The target is a macro domain-containing protein. Its binding site is built mostly from loops, which present aromatic and aliphatic side chains among glycines and positively charged residues.

Target sequence: MTSKVTDIFVFGSNLAGIHGAGAARFAVLHHGAIYGRGIGIQGRSYGIPTKGWKIETLPLEEISGYVERFKEFARSNPDWTFYITPIGCGLAGYKRPQIRPMFDGMPENCRFAETWEDADL

The starting design is a helical minibinder of 90 residues: QSEGNLSPEEKAQLKADKRFAKQYAKLMDEFEKDSAKFKGRDIRKDTRELTRIVAQGDLKALAEFKAKFDPDLFKLMLKFVLKTLKAIAQ

Binder helix 1 runs past target I18, K54, I55 and L91, helix 2 lies against target Y35, G36 and W53, and helix 4 meets target I18, G20 and Y35. Each variant is made from the baseline, the best design so far, and compared with it. All structures and outcomes here are computed predictions, untested by experiment.

The predicted affinity conferred by S2→K about equals that of the baseline. Neither serine nor lysine keeps a steady hold on the target from this position in the binder's N-terminal loop, and S2 stays.

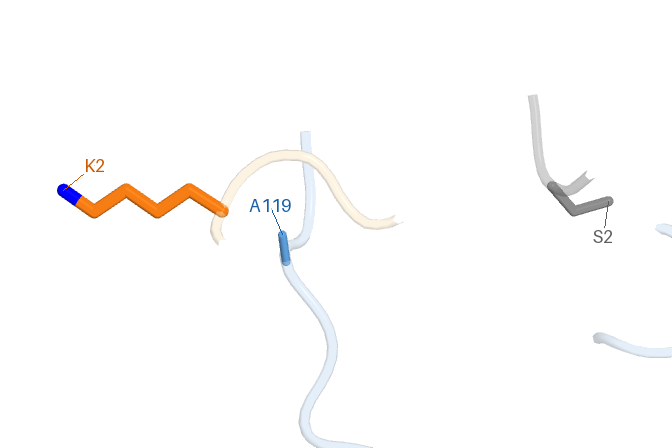
S2→K near target A119, with the old binder laid onto the new pose, the old side chain gray, the new one orange and the target blue. Throughout, dashed lines are the polar contacts of just the one model drawn; the discussion ignores those that don't recur across predictions.

Against the target, L85→F is predicted to make a better binder. The leucine in helix 4 has no lasting target contact, whereas phenylalanine rests against target Y35. The larger aromatic side chain probably spans a gap that leucine leaves open. F85 joins the baseline.

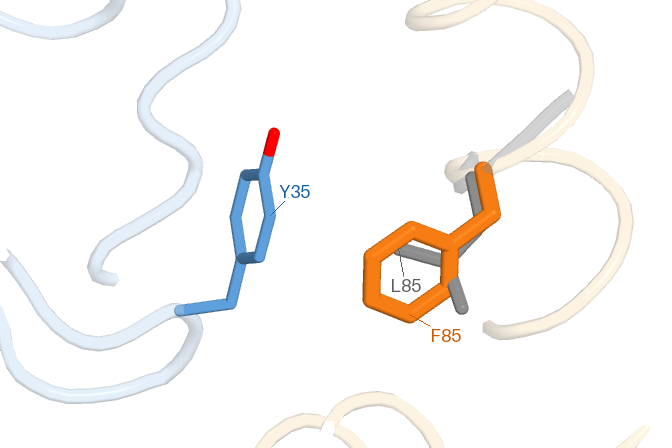
L85→F beside target Y35.

The A21→E variant is expected to gain affinity. Like the alanine, this helix 1 glutamate lies against target I55 and L91, but it also forms a salt bridge with target K51. The charge pair plausibly outweighs the contacts lost by binder D17 with target L91 and by binder F20 with target I55. E21 is carried forward.

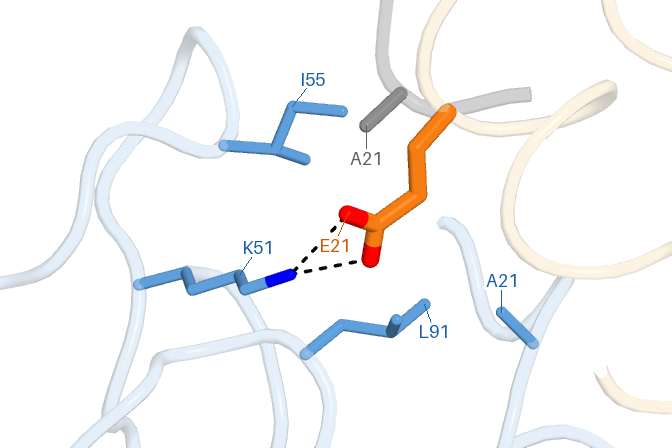
Binder A21→E among target A21, K51, I55 and L91.

For this binder, M28→A helps predicted binding. Methionine reaches from helix 1 to target W53 and K54, and alanine only to K54. However, binder Y24 now meets target K54, and binder I88 meets target I18, suggesting that less bulk lets the surrounding interface settle. A28 enters the baseline alongside E21 and F85.

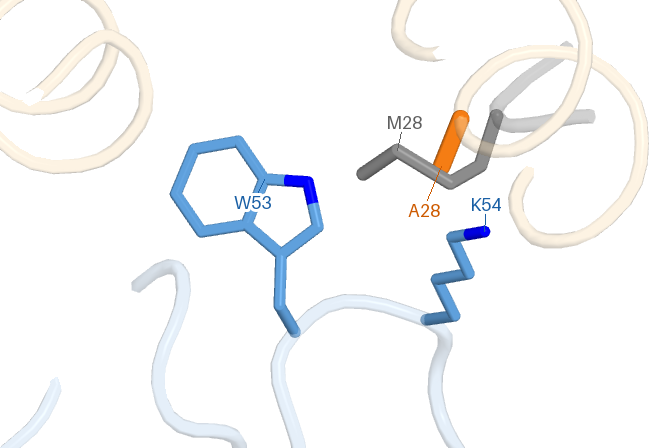
M28→A with target W53 and K54.

Carrying K18→S, the modelled complex appears about as stable as the baseline. The helix 1 lysine lies against target L91, which the short serine only grazes. That contact seems to contribute little, and K18 remains.

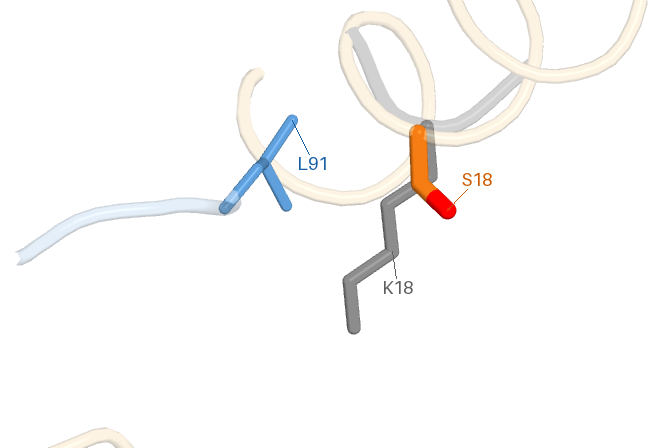
K18→S beside target L91.

Variant R52→K behaves in the predictions much like the baseline. Lysine keeps helix 2 in touch with target I34 but gives up the packing and backbone hydrogen bond with target G36. It also removes a close approach of like charges at target R37, so the effects may cancel. R52 is retained.

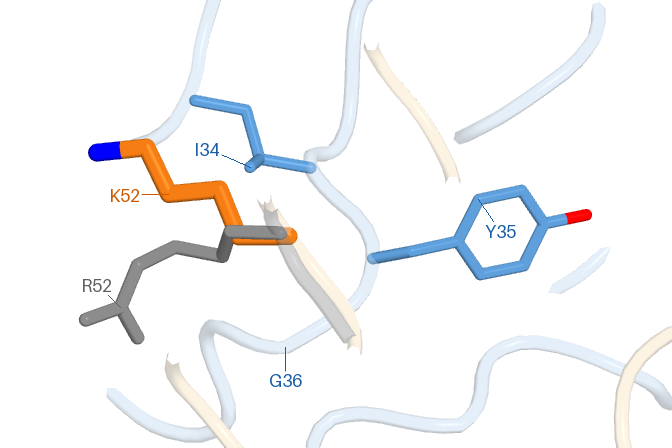
R52→K with target I34, Y35 and G36.

The computed affinity with R44→K roughly matches that of the baseline. Either helix 2 side chain leans on target W53. Binder A28, F31 and F80 gain contact with that ring while binder R48 loses it, a rearrangement with no evident net benefit. The baseline stands.

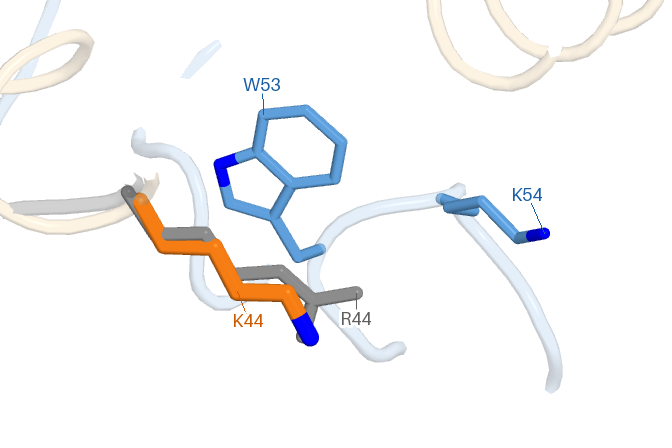
R44→K near target W53 and K54.

N5→H makes for an essentially unchanged binder in the predictions. In the baseline, this loop asparagine has no steady partner, and histidine merely brushes target D120. The change is not kept.

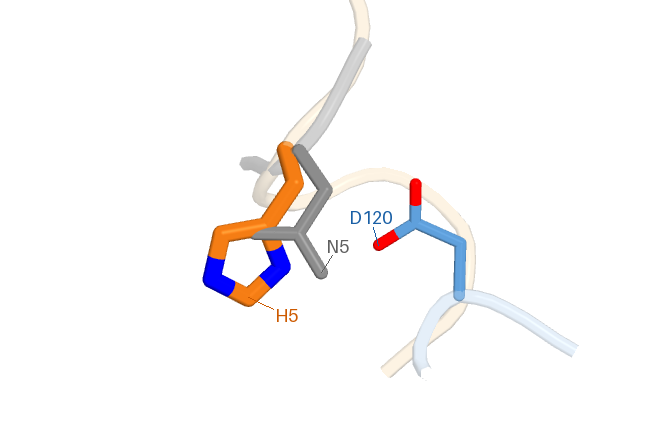
N5→H near target D120.

The D17→L variant is predicted to lose affinity. The helix 1 aspartate hydrogen-bonds to the backbone of target G22. Leucine preserves contact with target A21 and adds target L91, but its side chain cannot make that bond, and binder Q13 also lets go of target R25. These polar losses probably outweigh the new contacts, which include hydrogen bonds elsewhere. D17 stays.

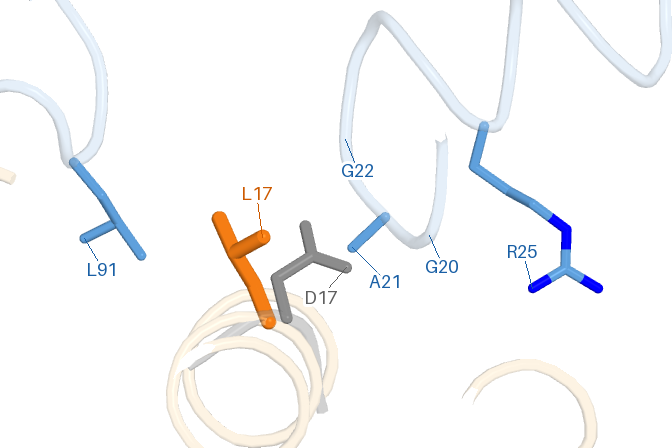
D17→L among target G20, A21, G22, R25 and L91.

R48→H hinders predicted binding. Arginine extends from helix 2 across target A16, G36 and W53, while histidine reaches only A16. The shorter side chain appears unable to bridge these loops, and binder T47 and I88 also lose contact with target W53 and I18, respectively. The baseline keeps R48.

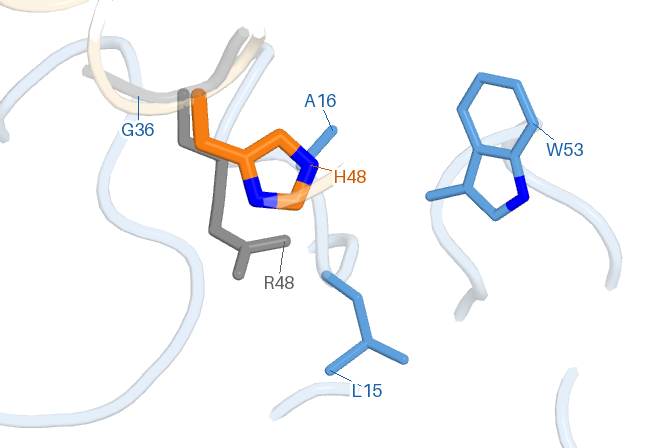
R48→H with target L15, A16, G36 and W53.

With S2→H, the computed complex looks about as stable as the baseline. Histidine, like serine and lysine at this loop position, finds no lasting partner on the target, and the change is set aside.

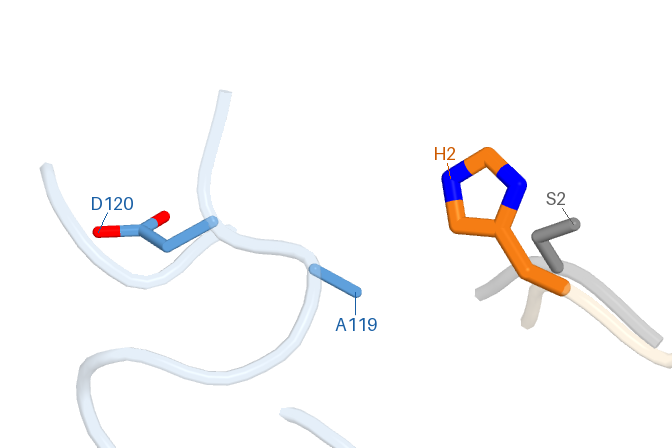
S2→H near target A119 and D120.

Variant R44→E is modelled as roughly equivalent to the baseline. Glutamate still lies against target W53 and adds a hydrogen bond to it, while binder F31, E32 and F80 replace T47 and R48 around the ring. Since arginine, lysine and glutamate fare alike, the sign of the charge seems unimportant here. R44 remains.

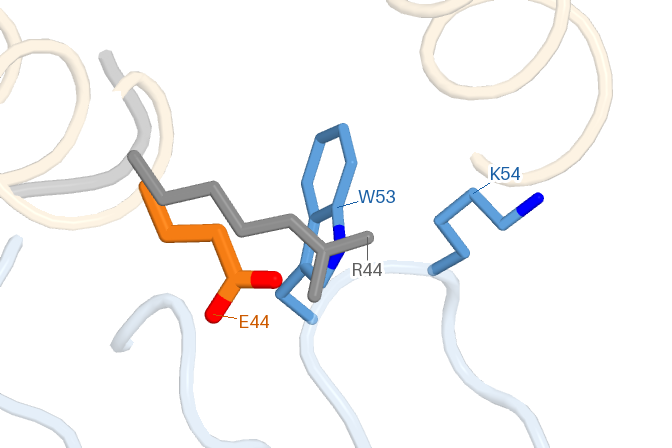
R44→E beside target W53 and K54.

The affinity expected with Q13→A is close to that of the baseline. Alanine removes the helix 1 glutamine's packing and hydrogen bond with target R25, while binder L14 gains contact with target L91. That gain may compensate, or the bond may be worth little in competition with water. Q13 is retained.

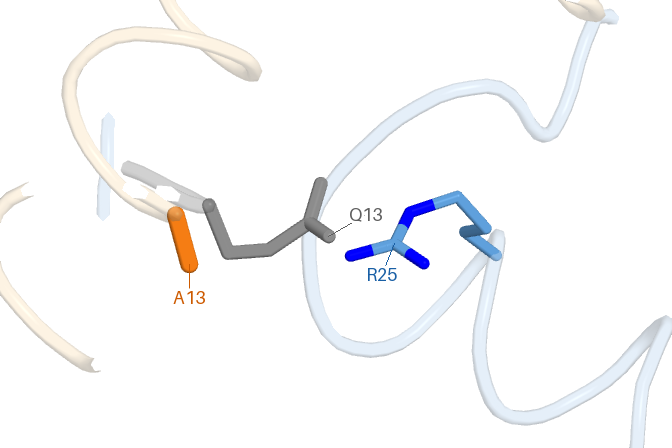
Q13→A beside target R25.

Against the target, R52→H yields a binder of about the same predicted strength. Like lysine, histidine holds on to target I34, loses target G36 and avoids the charge repulsion at target R37. The same trade may apply, and the baseline is unchanged.

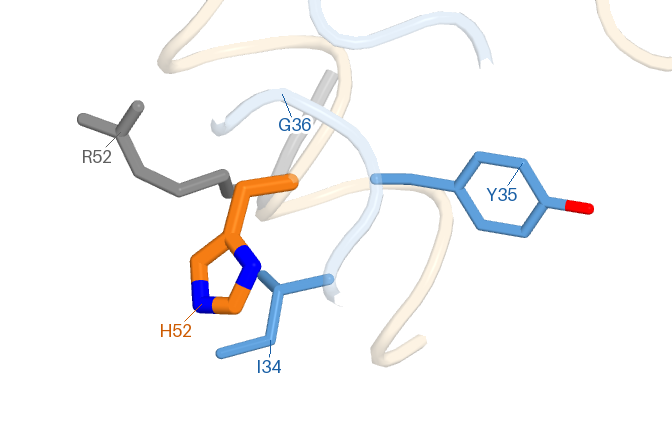
R52→H with target I34, Y35 and G36.

The Q1→M variant is expected to keep roughly the baseline's affinity. The binder's terminal glutamine skims target K95 and D120, whereas methionine settles against target L121. A contact between chain ends may be too mobile to matter, and Q1 stays.

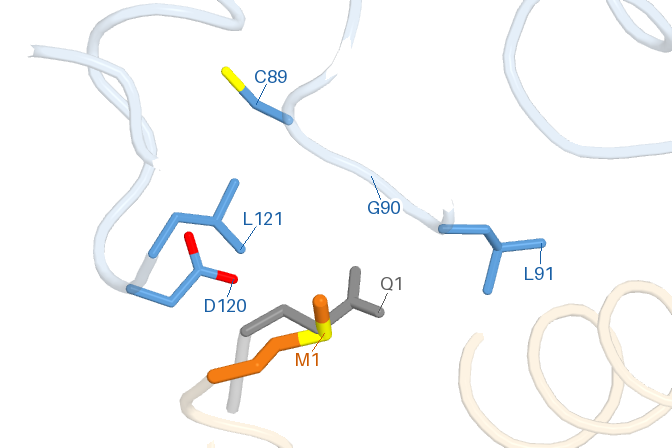
Q1→M near target L91, D120 and L121.

For this binder, I88→Q is predicted to hinder binding. The helix 4 isoleucine sits against target I18 and Y35. Glutamine touches target G20 and Y35 and hydrogen-bonds to the tyrosine, but leaves I18. The new bond apparently does not repay the lost hydrophobic contact and the cost of drawing an amide out of water. I88 is kept.

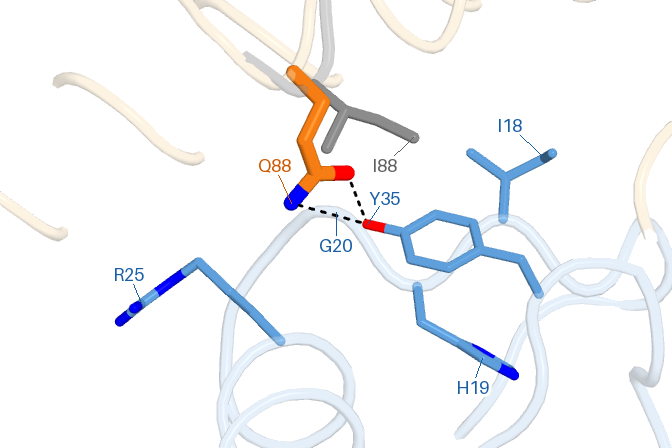
I88→Q among target I18, G20, R25 and Y35.

Carrying F20→W, the modelled complex appears less stable than the baseline. Tryptophan retains the helix 1 phenylalanine's contacts with target I18 and G20 and adds target A21 and I55, while binder Y24 loses its packing against target K54. The larger ring may crowd the site, though the contacts alone do not explain the result. F20 remains.

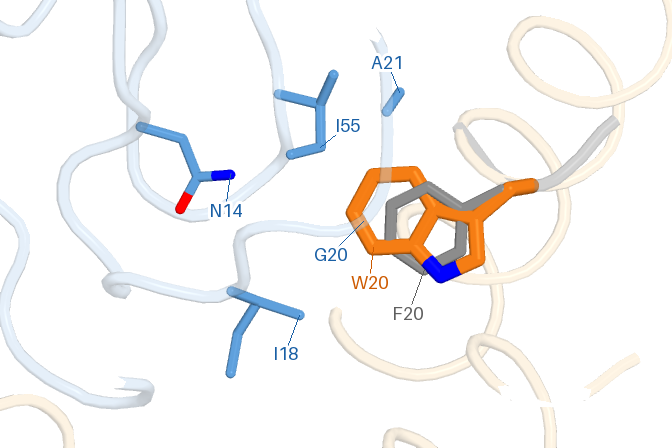
F20→W among target I18, G20, A21 and I55.

The best design overall is A21→E + M28→A + L85→F, which is predicted to bind far better than the start, with a confidently modelled interface.

Final sequence: QSEGNLSPEEKAQLKADKRFEKQYAKLADEFEKDSAKFKGRDIRKDTRELTRIVAQGDLKALAEFKAKFDPDLFKLMLKFVLKTFKAIAQ

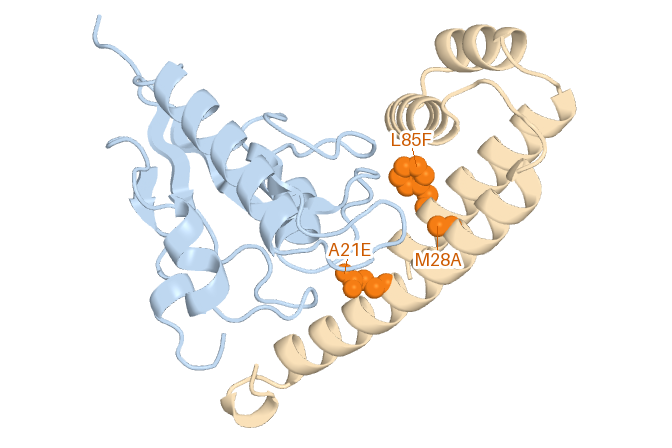
The whole final complex, with the target pale blue, the binder pale orange and the side chains that differ from the start as orange spheres.

The predictions favor a binder that combines hydrophobic packing with well-placed acidic groups. Binder F20, F85 and I88 cover the target surface formed by I18, G20 and Y35. On helix 1, D17 bonds to the backbone of target G22 and E21 pairs with target K51, while a small alanine suits position 28. Binder D29 and E32 form salt bridges with target K54, although no variant tests them. On helix 2, the long R48 side chain spans target A16, G36 and W53.

The changes to avoid, on these predictions, are replacing binder D17 with a nonpolar leucine, shortening R48 to histidine, putting a polar glutamine in place of I88 and enlarging F20 to tryptophan. Binder positions 1, 2, 5, 13, 18, 44 and 52 tolerate the changes tried, but none of those changes brings a clear predicted gain.